# Nanobody mutations against a Streptomyces integration host factor-like protein

The target is the integration host factor-like helix-two turn-helix domain-containing protein of an unclassified Streptomyces.

Target sequence: MAMPVLTPAQRAEARRKAAAVRKERGELMAALKTGSLPLAALLERDDAVVGRIRLRRLVESLPGIGSVRAERLLAKLDISETRRIQGLGPNQRARLLALSPVRNGNRSGSVSLTGVGSR

Starting nanobody, numbered sequentially along the chain: QVQLQESGGGLVQAGGSLRLSCTTSGFGQFVLAYSWFRQAPGEEREFVGAIRREDGRTDYADSVKGRFTISRDNAKNTFYLQMNSLKTEDTAVYYCAASFKKSPRVDEPNDFKYWGQGTQVTVSS

Computed backbone of the complex, before any changes:
């Protein structure tokens, strides 16, 4: 464990950056929960804002998914629920994307992001 | 779903100027990078320029540096391509593209999943 010695100004900046990350992560997760941001778009994030989210938290944030359904989905994924999103391989990402009904879109003729293959 | 719409294309004489707009809807506040590409008939899609949300950093293809400028209005979820000193070789369909990646390869079309339908720019001699 490394404990860098920081000045008061450096500590204040570190706190501001951490707060900004937490705020942005919260906004993304809320947008996921309401269905206003599709999971596929969220998973395009390649930085720590999304990458450090644990799978359990992500599944609990899927639209229409309460804690009972989240536990059932986690069991079906065959991926440790403590795994961080940055640690998912392509096949694991595909399994995650296939579980969400919102990721498959509404059948009203729109093409969902999860229903359009990747390029 | 993310929707992008270009506007501002048209016919302009060589040496003239044109301003393209790209408006995002839906999830536009979460877009982290925008790029402009263009495609002339019979050619592959070519990078024009890009802007990143976090720091406003821009990147341009060598063929447009000094003539084209990208800017962004976050309040309107809109980004712009100002094209000055236009040449006939700038004639193309211009496409905007958006990425949710923090560090996309902004000059690689395959790094973008979200595209507008394109707007025609024609530069006459």
């Amino acid at each position: 464990m490394a404990m860098p010695v920081l000045t008061p100004a450096q500590r204040a900046e570190a706190r501001r950056k951490a707060a900004a990350v937490r705020k942005e992560r919260g906004e993304l997760m809320a947008a996921l929960k309401t269905g206003s941001l599709p999971l596929a778009a969220l998973l395009e994030r390649d930085d720590a804002v999304v990458g450090r989210i644990r799978l359990r938290r992500l599944v609990e944030s899927l639209p229409g998914i309460g804690s009972v359904r989240a536990e059932r989905l986690l069991a079906k994924l065959d991926i440790s629920e403590t795994r961080r999103i940055q640690g998912l391989g392509p096949n694991q990402r595909a399994r995650l994307l296939a579980l969400s009904p919102v990721r498959n879109g509404n059948r009203s003729g729109s093409v969902s992001l999860t229903g359009v293959g990747s390029r | 779903q993310v929707q992008l719409q270009e506007s501002g294309g048209g016919l302009v004489q060589a040496g003239g100027s044109l301003r393209l707009s790209c408006t995002t809807s839906g999830f536009g506040q979460f877009v982290l990078a925008y790029s402009w590409f263009r495609q002339a008939p019979g050619e592959e899609r070519e990078f024009v320029g890009a802007i990143r949300r976090e720091d406003g950093r821009t990147d341009y293809a060598d063929s447009v540096k000094g003539r084209f400028t990208i800017s962004r209005d976050n309040a309107k979820n809109t980004f712009y391509l100002q094209m000055n000193s236009l040449k006939t070789e700038d004639t193309a369909v211009y496409y905007c593209a958006a990425s949710f990646k923090k560090s996309p390869r902004v000059d690689e079309p395959n790094d973008f999943k979200y595209w507008g339908q394109g707007t025609q720019v024609t530069v006459s001699s």

Every structure and effect on binding described here comes from computation rather than experiment.

## p.Lys102Val + p.Ser103Gly

Q: What happens when the binder's CDR3 loop gives up a positive charge and a hydroxyl?

A: The pair is predicted to be tolerated, with no clear change, so the start remains the parent. Like lysine, Val102 touches target Asp47 and hydrogen-bonds to target Asp46 through its backbone, which may explain the tolerance. Gly103 loses only a faint contact with Asp46.

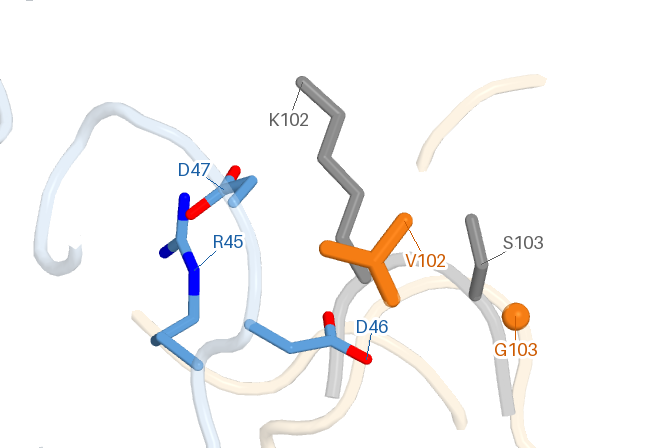
Close-up of p.Lys102Val + p.Ser103Gly near target Asp46 and Asp47, with old side chains gray, new ones orange and target residues blue. Dashes in these pictures mark polar contacts in a single prediction; a bond that most other predictions lack is treated as absent in the text.

## p.Phe27Leu + p.Ser103Pro

Q: How does leucine in CDR1 fare alongside proline in CDR3?

A: This candidate is predicted to be damaging. The parent's Phe27 lies against target Ser36 and Leu37, whereas the candidate cannot be placed reliably. Either losing the ring or constraining the backbone near target Asp46 could be responsible.

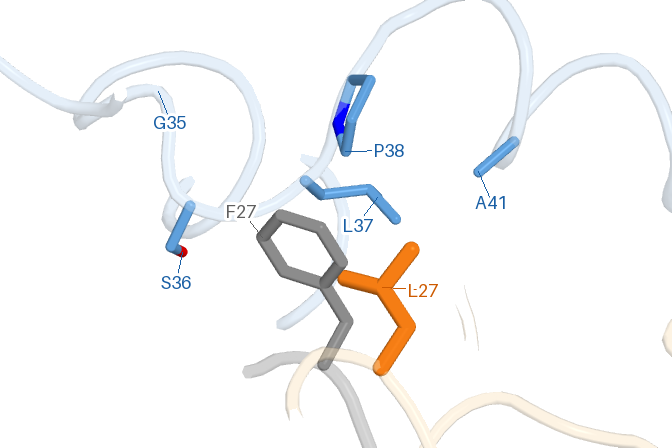
The p.Phe27Leu site near target Ser36, Leu37 and Pro38.

## p.Phe112Glu + p.Tyr114Met

Q: What follows from replacing two aromatic residues at the end of CDR3?

A: A severely damaging effect is predicted, with no dependable pose. Contacts do not explain it: binder Phe112 has no stable target partner, and Tyr114 only grazes target Ala41 and Glu44. The rings may instead support the loop's shape.

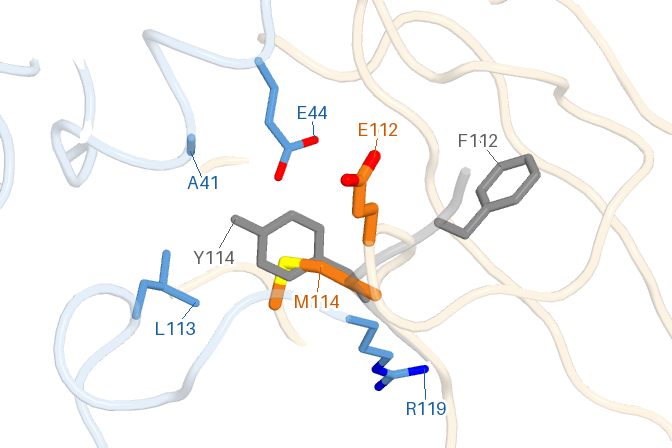
Overlay of p.Phe112Glu + p.Tyr114Met on the parent's pose, with target Ala41 and Glu44.

## p.Phe100Lys + p.Lys101His

Q: Suppose CDR3 takes lysine at 100 and histidine at 101?

A: The combination is predicted to be highly damaging, and its placement is uncertain. In the parent, Phe100 covers target Leu37, Ala41 and Glu44, and Lys101 also meets Glu44. A charge may be costly on this partly hydrophobic patch, though histidine could contribute.

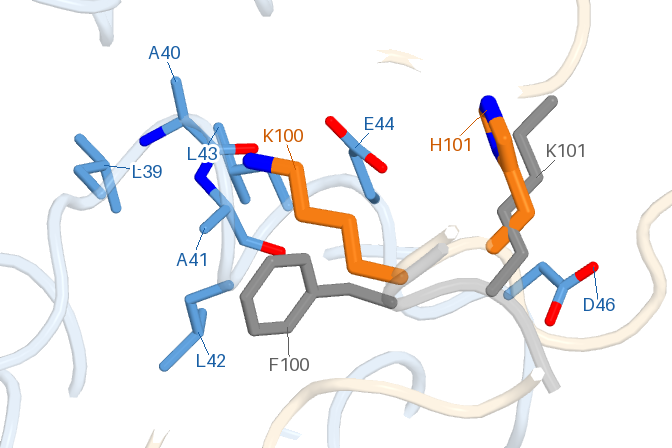
Overlay of p.Phe100Lys + p.Lys101His on the parent's pose, near target Ala41 and Glu44.

## p.Phe100Leu + p.Ser103Lys

Q: What about leucine at 100 and lysine at 103?

A: These mutations are predicted to be advantageous, and the candidate becomes the parent. Leu100 keeps only target Ala41 among the ring's partners, while Lys103 skims target Asp46 as serine did. The binder shifts: its Phe27 reaches Ala41, and its Tyr114 replaces Lys101 against target Glu44. A smaller hydrophobic side chain may allow this reseating.

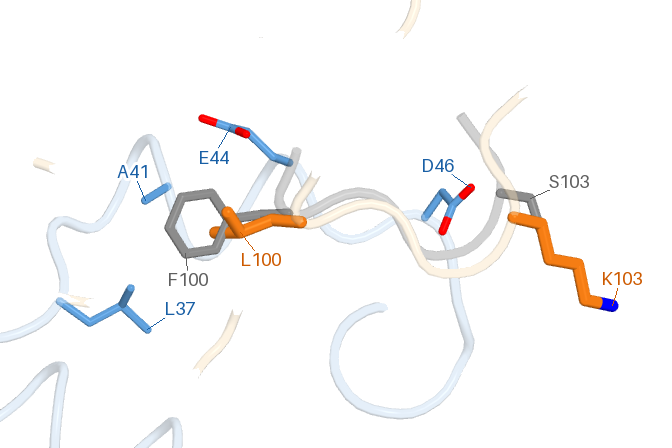
View of p.Phe100Leu + p.Ser103Lys with target Leu37, Ala41, Glu44 and Asp46.

## p.Phe27Val + p.Lys103Ser

Q: What if position 27 becomes valine while 103 returns to serine?

A: The predicted effect is advantageous, and both mutations are carried forward. Val27 keeps target Leu37 but releases Pro38 and Ala41, and Ser103 has no lasting contact.

The pose moves again. Binder Phe30 gains a backbone hydrogen bond to target Arg45, Leu32 meets target Asp47, and Arg53 forms a salt bridge with target Glu24. These gains may outweigh the losses in CDR3: Lys101's contact with target Asp46, Lys102's salt bridge to target Asp47 and Tyr114's hydrogen bond to target Glu44.

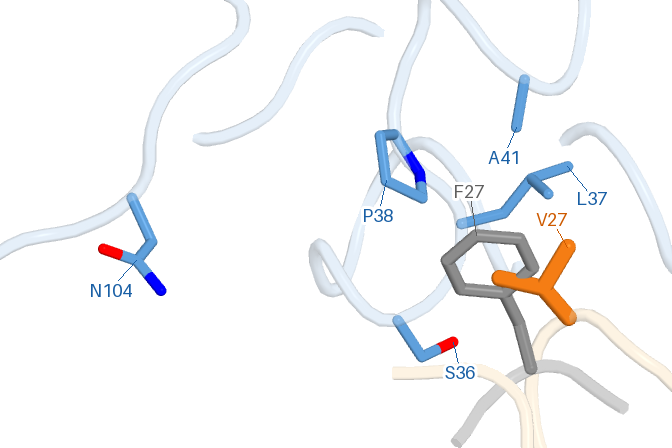
The p.Phe27Val site beside target Leu37, Pro38 and Ala41.

## p.Lys102Arg + p.Lys113Glu

Q: How does the interface respond when two CDR3 lysines become arginine and glutamate?

A: The exchange is predicted to be strongly damaging. Arg102 keeps the backbone bond to target Asp46 and adds salt bridges to target Glu24 and Asp47, but approaches the target's positive Arg45. Glu113 puts a negative charge beside target Glu44, where lysine formed a salt bridge.

As the pose shifts, binder Gln1 and Val27 gain contacts around target Ser36, while Phe30 loses its bond to Arg45 and Leu32 leaves Asp47. Repulsion and displacement plausibly cost more than the new contacts return.

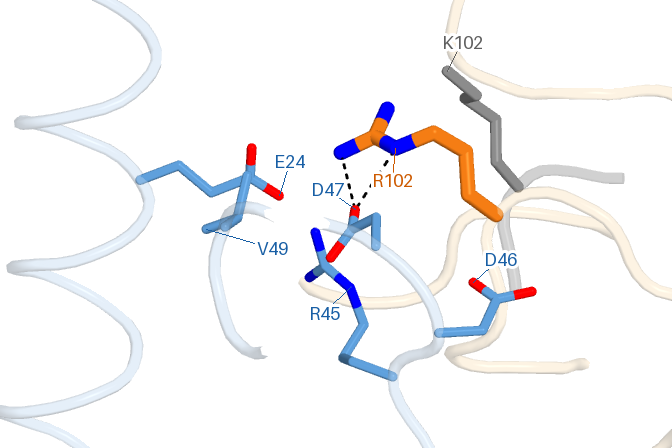
View of p.Lys102Arg near target Glu24, Arg45 and Asp47, with the parent laid onto the candidate's pose.

## p.Leu32Val + p.Lys101Ser

Q: What comes of shortening a side chain in both CDR1 and CDR3?

A: It is predicted to be very damaging, leaving no trustworthy pose. Binder Leu32 rests on target Arg45 and Asp47, which valine may be too short to reach. Lys101 only brushes target Asp46, but its charge could still matter.

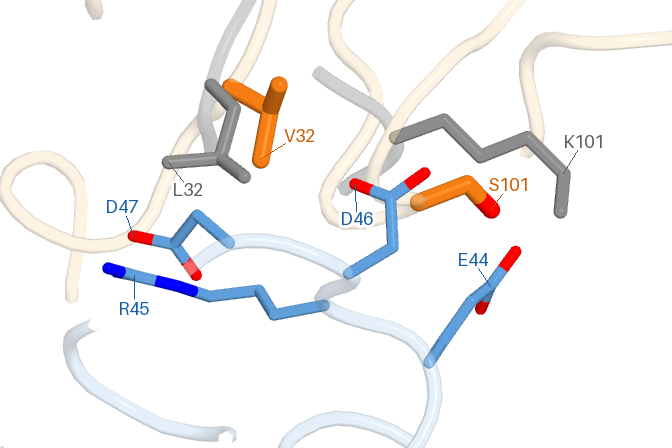
Overlay of p.Leu32Val + p.Lys101Ser on the parent's pose, by target Arg45, Asp46 and Asp47.

## p.Phe30Asp + p.Leu100Glu

Q: How do acidic residues fare at binder positions 30 and 100?

A: Together they are predicted to be severely damaging, and no clear arrangement emerges. The parent's Phe30 sits against target Glu27, Leu28, Ala31 and Leu37, and Leu100 against target Ala41, Glu44 and Arg45. Carboxylates here would probably sacrifice hydrophobic packing and repel the nearby glutamates.

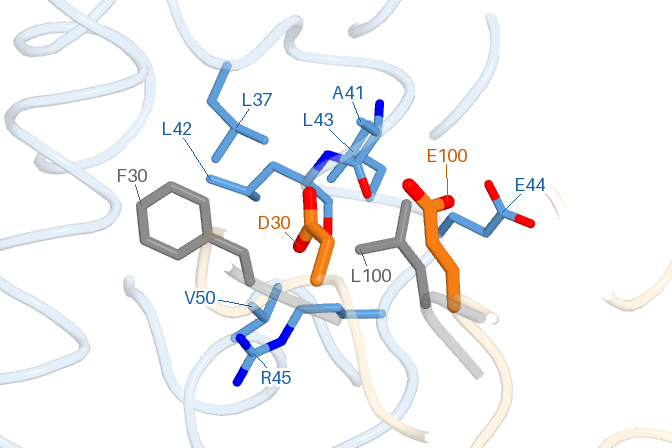
Overlay of p.Phe30Asp + p.Leu100Glu on the parent's pose, with target Leu37, Ala41, Glu44 and Arg45.

## p.Phe30Trp + p.Leu32Met

Q: And if two CDR1 residues change shape but stay hydrophobic?

A: The prediction is again highly damaging, without a reliable pose. Tryptophan may be too bulky for Phe30's place against target Leu28 and Ala31, and flexible methionine may fit target Arg45 and Asp47 less well than leucine.

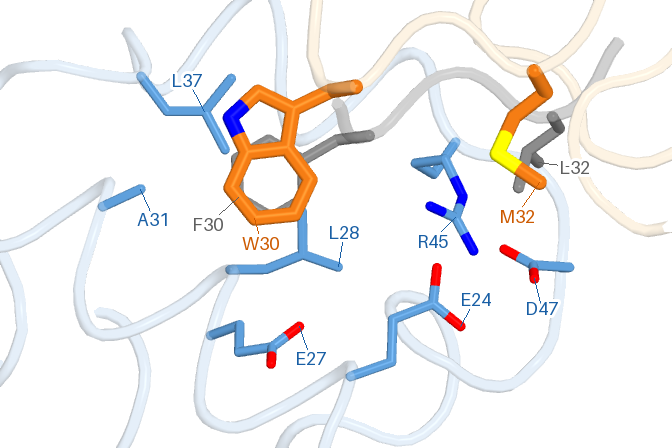
View of p.Phe30Trp + p.Leu32Met with target Leu28, Ala31, Arg45 and Asp47.

## p.Leu32Met + p.Tyr114Glu

Q: What if that methionine is paired with glutamate at 114?

A: This pairing is predicted to be strongly damaging, and its position on the target is unresolved. Methionine may disturb the packing on target Arg45 and Asp47, while glutamate brings a like charge to where Tyr114 lightly touches target Glu44.

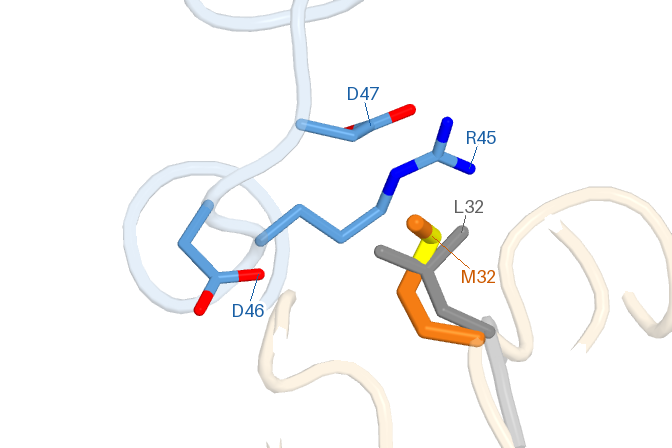
Overlay of p.Leu32Met on the parent's pose, near target Arg45 and Asp47.

## p.Val27Ala + p.Leu32Val

Q: What does trimming two aliphatic side chains in CDR1 do?

A: A very damaging result is predicted, with no convincing placement. Alanine may fall short of target Leu37, and valine of target Arg45 and Asp47. Each replacement of binder Leu32 has fared badly, though always alongside another mutation.

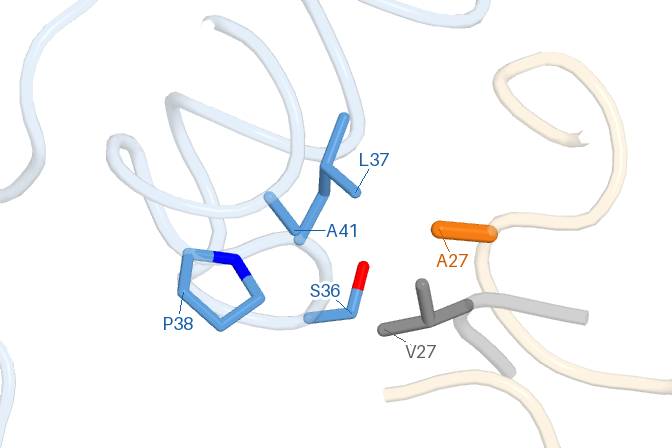
Overlay of p.Val27Ala on the parent's pose, beside target Leu37 and Pro38.

## p.Arg53Asp + p.Lys102Gly

Q: Suppose a CDR2 charge is reversed and position 102 becomes glycine?

A: The candidate is predicted to be severely damaging and has no settled pose. Aspartate would face target Glu24, Arg53's salt-bridge partner, with a like charge. Glycine could still make the backbone bond to target Asp46, but may loosen the loop.

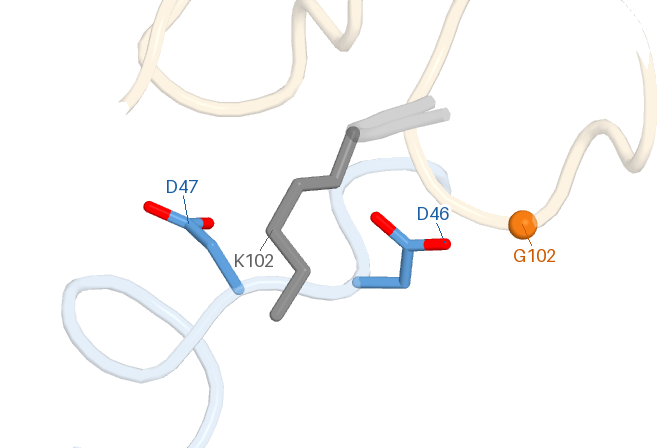
Overlay of p.Lys102Gly on the parent's pose, by target Asp46 and Asp47.

## p.Val27Phe + p.Val31Phe

Q: What happens when two CDR1 valines become phenylalanine?

A: The change is predicted to be advantageous, giving a new parent. Phe27 extends from target Leu37 onto Pro38 and Ala41. Binder Phe30 adds target Glu24, and Tyr114 lies against and hydrogen-bonds to target Glu44, which loses its salt bridge with binder Lys113.

Position 31 makes no persistent contact before or after, so any contribution is probably indirect. Broader packing at 27 may help in this pose, but neither mutation is tested alone.

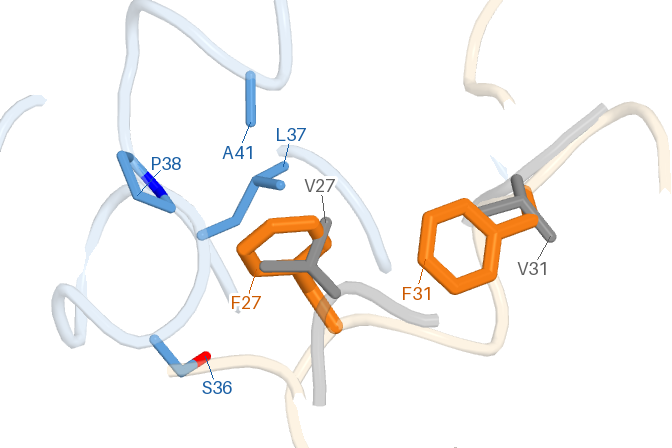
View of p.Val27Phe + p.Val31Phe with target Leu37, Pro38 and Ala41.

## p.Arg53Lys + p.Leu100Phe

Q: How does lysine at 53 combine with a return to phenylalanine at 100?

A: The pair is predicted to be damaging, so the parent stays. Lys53 still pairs with target Glu24 close to Arg45, and Phe100 still meets target Ala41, Glu44 and Arg45. Elsewhere, binder Phe30 leaves Glu24, and Lys113 and Tyr114 lose their packing against Glu44. Either mutation might subtly displace these residues.

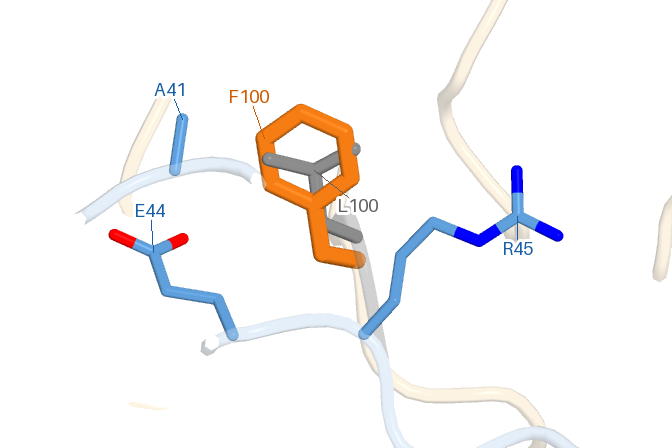
View of p.Leu100Phe near target Ala41, Glu44 and Arg45, with the parent laid onto the candidate's pose.

## What this target wants

The best design is the candidate made by p.Val27Phe + p.Val31Phe. It differs from the start only by p.Val31Phe + p.Phe100Leu, yet is predicted to bind far better, with a confidently modelled interface.

Final sequence: QVQLQESGGGLVQAGGSLRLSCTTSGFGQFFLAYSWFRQAPGEEREFVGAIRREDGRTDYADSVKGRFTISRDNAKNTFYLQMNSLKTEDTAVYYCAASLKKSPRVDEPNDFKYWGQGTQVTVSS

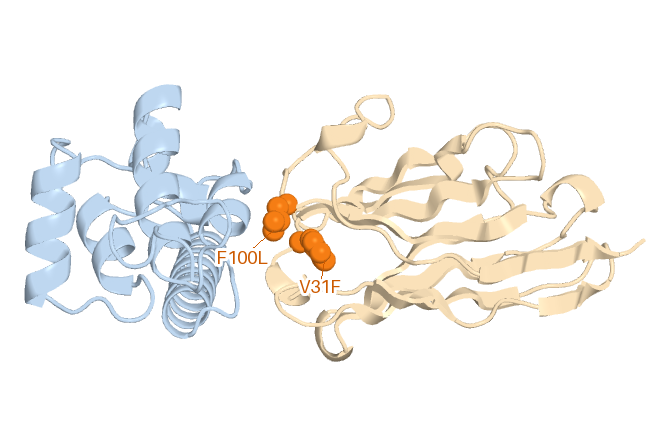
The whole final complex, with the target pale blue, the binder pale orange and side chains that differ from the start as orange spheres.

The predictions favor a binder with closely fitted hydrophobic side chains: Phe30 on the target helix around Leu28 and Ala31, Leu32 against target Arg45 and Asp47, and Leu100 over target Ala41. Phe27 covers target Leu37 and Pro38, although valine there also appears in an advantageous candidate. Polar support comes from Arg53 opposite target Glu24, the backbone of residue 102 at target Asp46, and Lys113 and Tyr114 at target Glu44.

Because the mutations come in pairs, these individual preferences are inferences. Within that limit, the predictions favor retaining Leu32 and the aromatics at 112 and 114, and avoiding extra bulk at 30, charge at 100, and acidic side chains facing the target's glutamates.